# Changes to a minibinder against a bacterial pseudouridine synthase

The target is a bacterial pseudouridine synthase.

Target sequence: MTLRPPSNIARQSSSAGVSLCRALSKLGLCSRKQAELLVAEGRVRVGGKVIRNGSVRVDPGRDRITVDDRRVVAERKVYLMINKPRGLVTTRDDPQDRGTVYDCLTGLDLPFVSPVGRLDKASEGLLLMTNDTRWANGLLDPSSHVAKTYHVQIGALRDEAMLARFRAGVTVDGELLTARSIEILRSGTRTAWLEIVLDEGRNRHIRRLFGAYDVEVLRLVRVAIGSLQLGDLAKGKARHLTADELALFA

Starting binder sequence: MTIEELEAALRRAKGQHQFAKLFLREVIEEKKEGSATPEDVQDQKDFVVWRKQNAESTARQLAEALAQ

Predicted starting complex, target first:
Amino acid sequence: MTLRPPSNIARQSSSAGVSLCRALSKLGLCSRKQAELLVAEGRVRVGGKVIRNGSVRVDPGRDRITVDDRRVVAERKVYLMINKPRGLVTTRDDPQDRGTVYDCLTGLDLPFVSPVGRLDKASEGLLLMTNDTRWANGLLDPSSHVAKTYHVQIGALRDEAMLARFRAGVTVDGELLTARSIEILRSGTRTAWLEIVLDEGRNRHIRRLFGAYDVEVLRLVRVAIGSLQLGDLAKGKARHLTADELALFA
Amino acid sequence: MTIEELEAALRRAKGQHQFAKLFLREVIEEKKEGSATPEDVQDQKDFVVWRKQNAESTARQLAEALAQ
Repeated sequence: MTLRPPSNIARQSSSAGVSLCRALSKLGLCSRKQAELLVAEGRVRVGGKVIRNGSVRVDPGRDRITVDDRRVVAERKVYLMINKPRGLVTTRDDPQDRGTVYDCLTGLDLPFVSPVGRLDKASEGLLLMTNDTRWANGLLDPSSHVAKTYHVQIGALRDEAMLARFRAGVTVDGELLTARSIEILRSGTRTAWLEIVLDEGRNRHIRRLFGAYDVEVLRLVRVAIGSLQLGDLAKGKARHLTADELALFA
Repeated sequence: MTIEELEAALRRAKGQHQFAKLFLREVIEEKKEGSATPEDVQDQKDFVVWRKQNAESTARQLAEALAQ
């Protein structure tokens, strides 16, 4: 049973604003989990009053929020890309203490940023990071149909009919997995490289697609999101998007 | 193709060529570490050449369209 607080300094409009913890995160101060700790420790004030309930609704554009007596204001917006190496998980805090994509940001002077989507631990390549939640949500919205382009290494192509099946789409566990396109980049006696364009990001989409016919994915690299190319960004490195690159998503 | 479409295709082709060159450097390091073969390196070298030629072809198409 969750007790509702009595009438408090937060306004009674439960449908307006956002939770205090979400507000702190959206302003770029910290993660939502970190906000919960700050609030529980009595370090957060709204309108001058200490608030210990992170679920209290606030309007970050109108309410005065402070942490440790410092006014919380919106951080400057940043937009980054990384070239994710395999072996890193797409999370800020990993309970299993594994390496994360934030290792690629070491030494950069950044406000708090979050990944836009994710890449599997075993996958590599282009991953976006930002503190602009509206921009991020626009890219992640399935209705945006933002294309993602992958280079995929598989074992040698032995049967052209197999490729035709993947192009037609494959039902896995009752779910139809499709791709916008699948093209051969190069093919040899040991392995083949494919270019695969997806309009959607289903869980382990490419690996499940090929797994349905026992085709092993040896390497999977995301090389583009929409028109943005990974280009020459070195593995494990990050950089800011240029103005021209950011405009590709407008 | 329109001029705008050719410009976008050229940006994509240049990005693809840049990535192929970067990936060649990665494959060369993997060969030194024993996780890639000399054939892997040669295959990637050939792919870099193909990407370069594709970008050059796209640039010529754009130049021709602009001259009209």

All structures, and all judgments of whether a change strengthens, weakens or preserves binding, are computed rather than measured.

## E30I, D43E and F47M

When E30I, D43E and F47M are put into the binder, predicted affinity falls sharply. In the starting design, E30 forms a salt bridge with target R219, D43 grazes target R186, and F47 lies against target L185 and R186. The variant cannot be placed reliably, so the loss of the aromatic ring is only one possible cause.

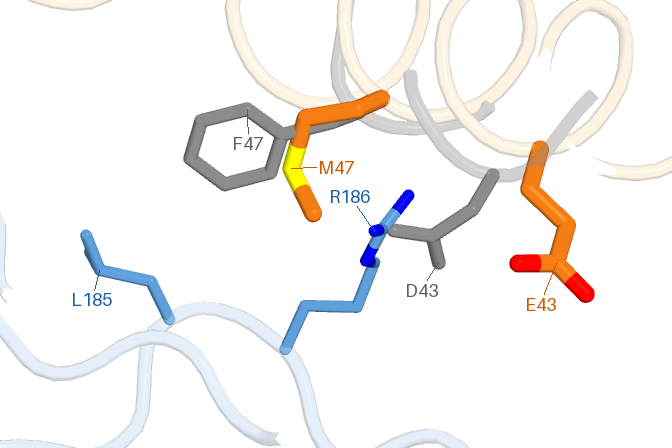
F47M and D43E, with old side chains in gray, new ones in orange, and target L185 and R186 in blue. Only one of the repeated predictions is pictured each time, with dashes for its possible hydrogen bonds; the text counts only contacts that most of the models share.

## L22E, E26D and D43R

With L22E, E26D and D43R introduced, predicted affinity drops steeply, and no dependable binding mode emerges. L22 originally rests on target D232 and A234, so glutamate there may be repelled by D232. Shortening E26 may strain its salt bridges to target R219 and K235, while R43 would bring positive charge near target R186.

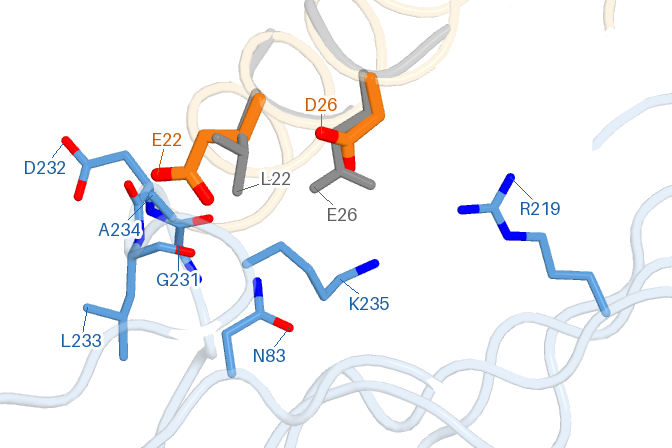
E26D and L22E, laid onto the earlier pose, near target R219, D232, A234 and K235.

## Q18R, E30D and D43H

Applied together, Q18R, E30D and D43H are predicted to be highly detrimental to binding. They alter the contact of Q18 with target G231 and D232, shorten the acid paired with target R219, and remove a negative charge near target R186. The variant's placement is uncertain, leaving the cause unresolved.

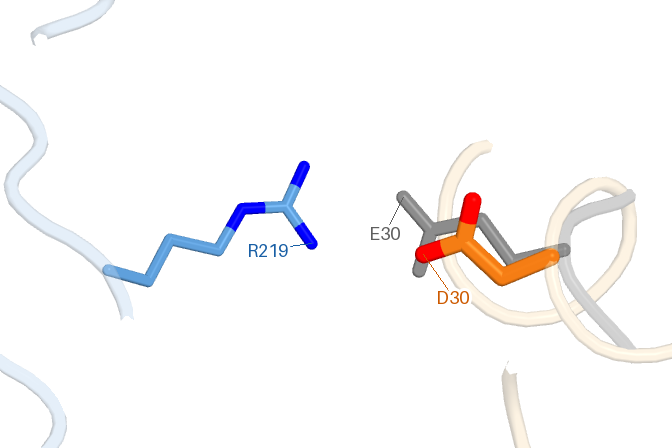
E30D, laid onto the earlier pose, beside target R219.

## F23L, E30N and D40N

Compared with the starting design, still the best so far, the binder carrying F23L, E30N and D40N shows about the same predicted affinity and is not adopted. L23 keeps the contact F23 makes with target W193 but not that with R219. N30 and N40 give up salt bridges to target R219 and R190, suggesting that these are dispensable. New contacts may compensate, including a hydrogen bond from binder Q16 to target E195.

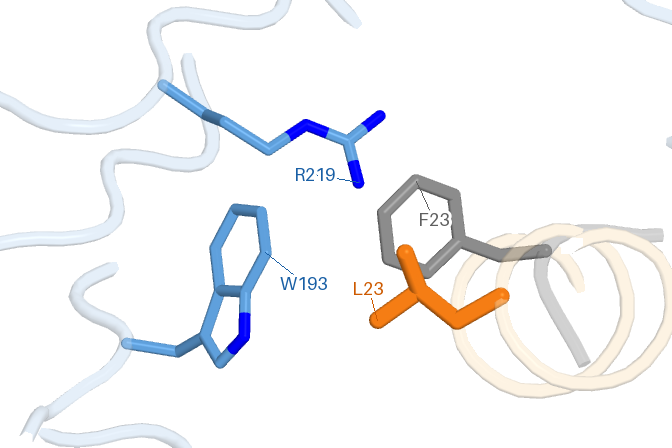
F23L beside target W193 and R219.

## Q18E, E26W and E33R

The Q18E, E26W and E33R variant is predicted to bind far worse, with no reliable placement. Tryptophan cannot replace the salt bridges from E26 to target R219 and K235, and E18 would put an acid beside target D232. Either could contribute, whereas E33 has no stable contact to lose.

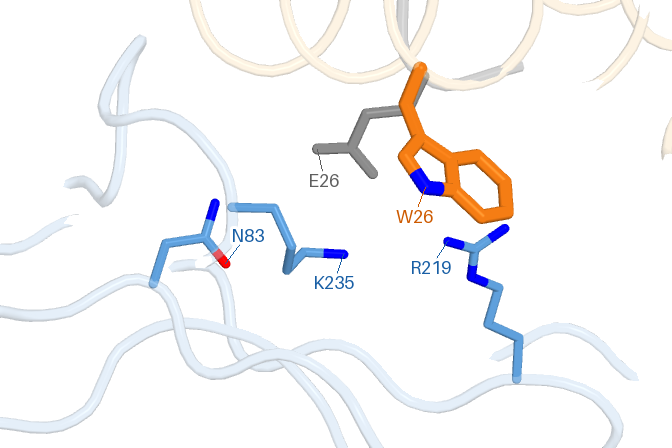
E26W, laid onto the earlier pose, near target N83, R219 and K235.

## T37Q and D43E

When T37Q and D43E are put into the binder, predicted affinity rises, making this the best design so far. Loop residue 37 only brushes target R190 before and after. The longer E43 stays lightly in touch with target R186 and also reaches G188, while binder F19 loses a backbone hydrogen bond to target G231. These shifts do not clearly explain the gain.

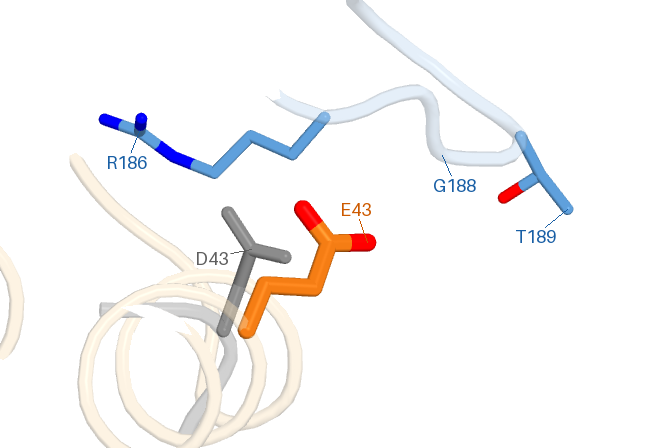
D43E near target R186, G188 and T189.

## Q16K, F19Y and E43P

With Q16K, F19Y and E43P introduced, predicted affinity falls greatly, and the binding mode becomes uncertain. F19 sits against target H151, V221, V223, L230 and G231, a largely nonpolar patch that may disfavor a hydroxyl. Proline could also distort the binder's second helix, and K16 adds a charge where glutamine skims target E195 and Q229.

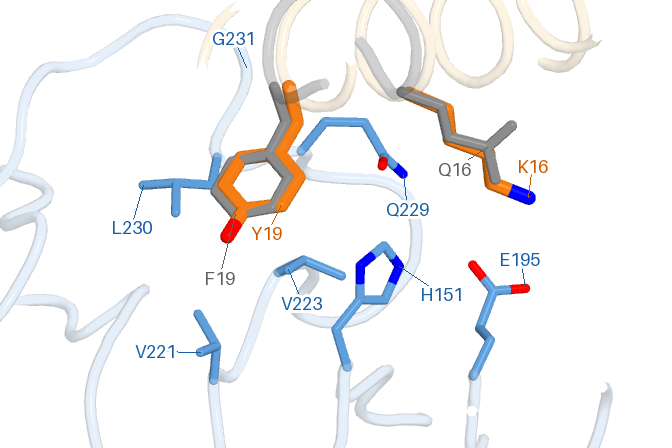
F19Y and Q16K near target H151, E195, V221, V223 and Q229.

## Q37T, Q44E and F47Y

Applied to this binder, Q37T, Q44E and F47Y are predicted to benefit binding, and all are carried forward. Residue 44 turns a hydrogen bond with target R186 into a salt bridge, a plausible source of the gain, though not an isolated one. Y47 preserves the ring's contact with target L185 and R186, and the restored T37 still grazes target R190. Binder R11 also gains contact with target L248.

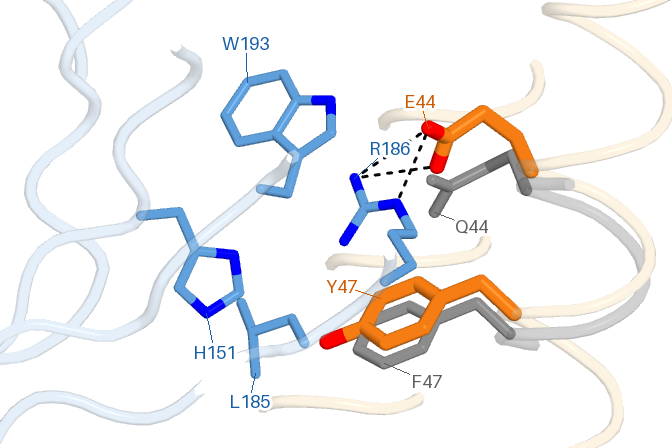
F47Y and Q44E near target H151, L185, R186 and W193.

## R12Q, L22Y and R51H

Compared with the best design so far, the binder carrying R12Q, L22Y and R51H shows a large loss of predicted affinity and docks differently. Residue 12 leaves target Q229, residue 22 leaves target D232 and A234, and residue 51 loses its light contact with target L185 and E195. Tyrosine may be too bulky for the leucine's site.

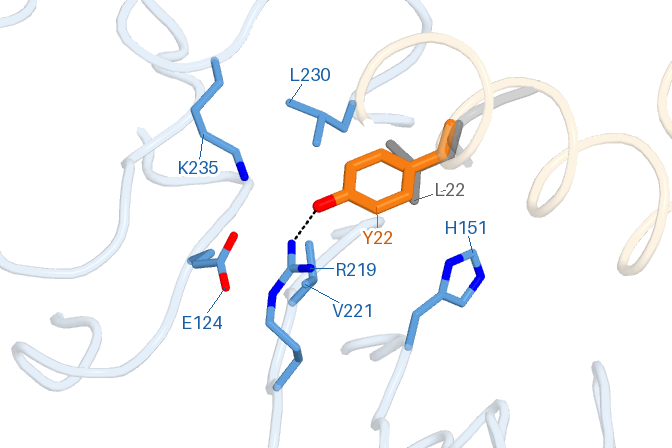
L22Y near target H151, L230 and K235, with the old binder laid onto the new pose.

## G15L and E43D

The G15L and E43D variant is predicted to bind much worse and has no dependable placement. G15 lies close to target Q229 and G231, where leucine may not fit. E43D shortens a side chain resting on target R186, but aspartate is compatible with the starting complex, making G15L the likelier cause.

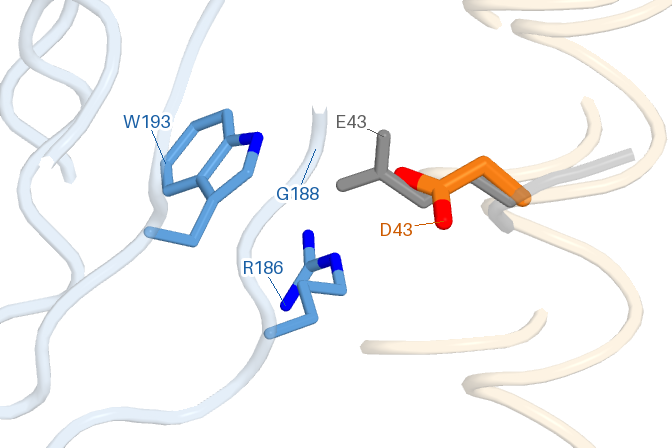
E43D, laid onto the earlier pose, near target R186, G188 and W193.

## R12H, D40S and E43Q

When R12H, D40S and E43Q are put into the binder, predicted affinity rises, and all three are kept. Q43 stays against target R186 and adds a hydrogen bond to the backbone of S187; unlike a carboxylate, its amide can donate as well as accept. Binder Q16 gains a hydrogen bond to target Q229. These bonds may outweigh the looser contact of H12 with target Q229 and the lost salt bridge from D40 to target R190.

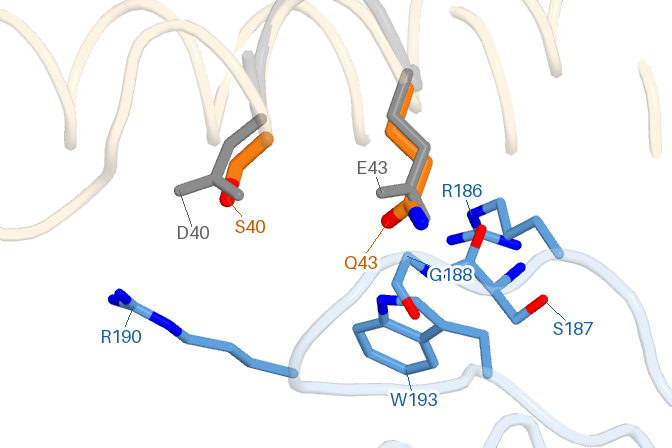
E43Q and D40S near target R186, S187 and R190.

## F23L and E26R

With F23L and E26R introduced, predicted affinity drops sharply, and the binder shifts position. R26 faces the like charge of target R219, replacing salt bridges to R219 and K235, while residue 23 loses target W193. Since an earlier variant tolerates F23L, the charge reversal is the more probable cause.

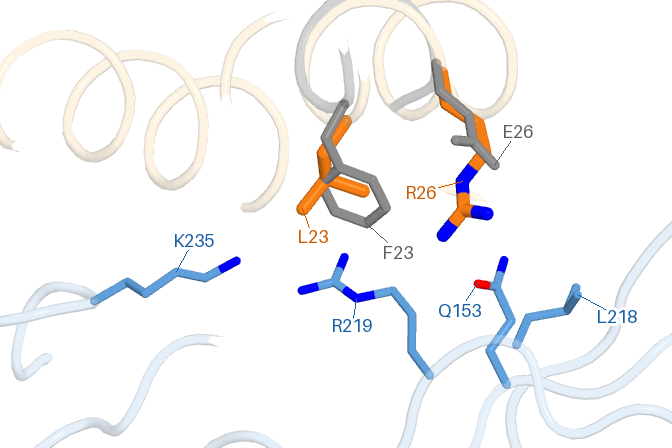
E26R and F23L near target R219 and K235, with the old binder laid onto the new pose.

## F19Y, Q43F and Y47S

Applied together, F19Y, Q43F and Y47S are predicted to harm binding severely. Y19 retains the contacts of phenylalanine, but F43 loses the hydrogen bond to target S187, and the small S47 no longer reaches target L185 and R186. The salt bridge from binder R51 to target E195 also disappears. A weakened second-helix interface may explain the result, although a cost from Y19 remains possible.

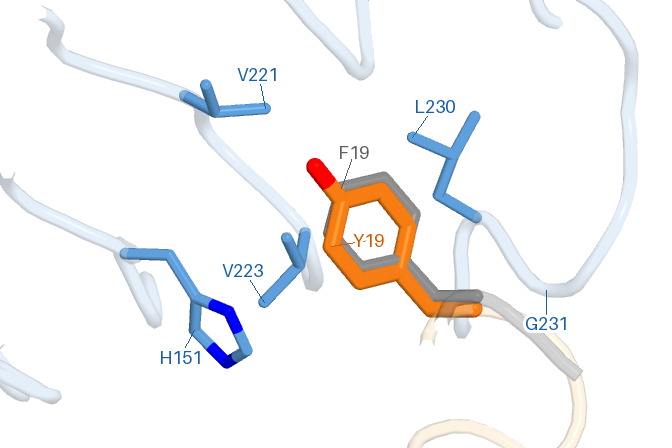
F19Y against target H151, V221, V223 and L230.

## Q16L and Y47F

Compared with the best design so far, the binder carrying Q16L and Y47F shows a large loss of computed affinity. Leucine cannot make the hydrogen bonds that Q16 forms with target H151 and Q229. F47 still lies on target L185 and R186, which points toward Q16L, though the missing hydroxyl may also matter. Binder R11 also parts from target L248.

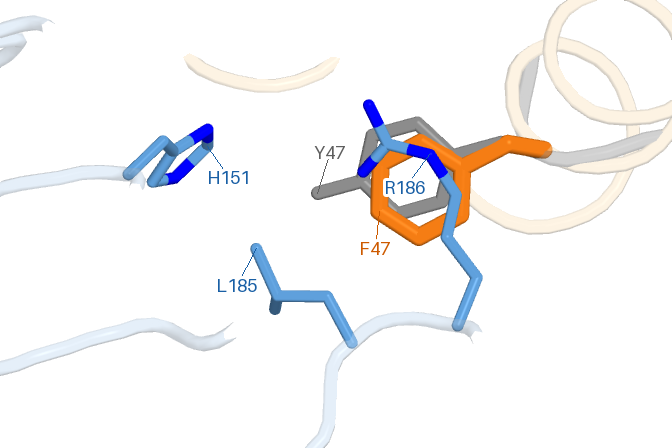
Y47F near target H151, L185 and R186.

## H12Y, E44L and R51N

The H12Y, E44L and R51N variant is predicted to bind far worse and cannot be positioned with confidence. It removes the charges that pair E44 with target R186 and R51 with target E195, a plausible cause. It also enlarges residue 12, previously in slight contact with target E195 and Q229.

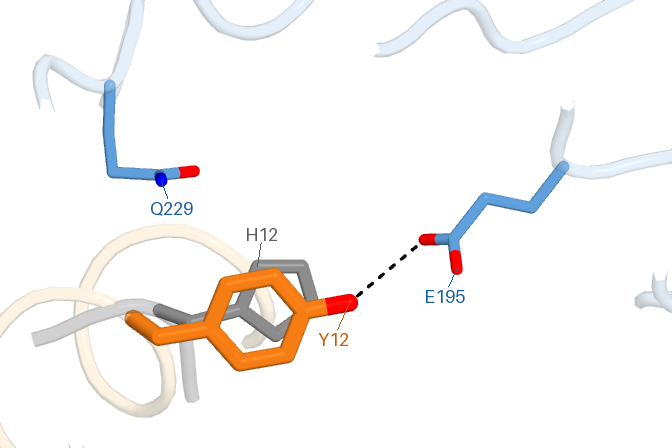
H12Y near target E195 and Q229.

## R11K and F19L

When R11K and F19L are put into the binder, predicted affinity falls. F19 spans target H151, V221, V223 and L230, whereas L19 reaches only V223, suggesting that leucine underfills the site. Binder F23 shifts from target W193 toward H151 and V221. Residue 11 trades its contact with target L248 for a backbone hydrogen bond to Q229.

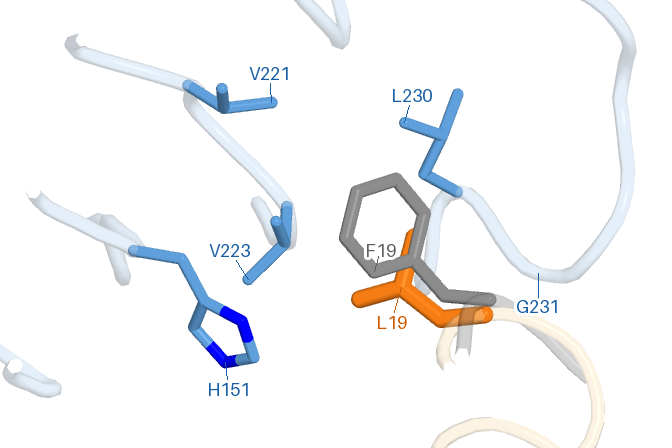
F19L near target H151, V221, V223 and L230.

## Final design

The best design overall comes from the R12H, D40S and E43Q variant: MTIEELEAALRHAKGQHQFAKLFLREVIEEKKEGSATPESVQQEKDYVVWRKQNAESTARQLAEALAQ

It differs from the start by R12H, D40S, D43Q, Q44E and F47Y, and is predicted to bind far better, through a confidently modelled interface.

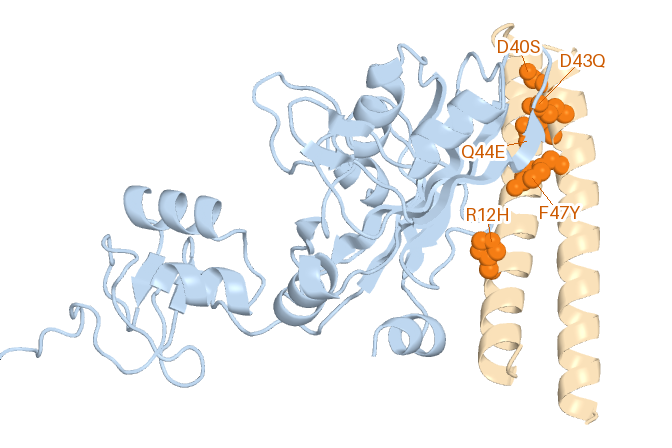
The final complex, with the target in pale blue, the binder in pale orange, and side chains that differ from the start as orange spheres.

## What the target wants from a binder

On the binder's first helix, the predictions favor phenylalanine at 19 for the patch around target V221 and V223, with leucine at 22 and a hydrophobic residue at 23 beside it. They also favor glutamate at 26 for target R219 and K235, and glutamine at 16 for hydrogen bonds to target H151 and Q229.

On the second helix, they favor surrounding target R186 with an amide at 43, an acid at 44 and an aromatic ring at 47, while R51 pairs with target E195. The salt bridges from binder positions 30 and 40 appear less important.

Because every variant combines changes, these preferences are inferences. The predictions argue against bulky replacements at 15 and 22, a smaller side chain at 19 or 47, loss of the acid at 26, and proline within the second helix.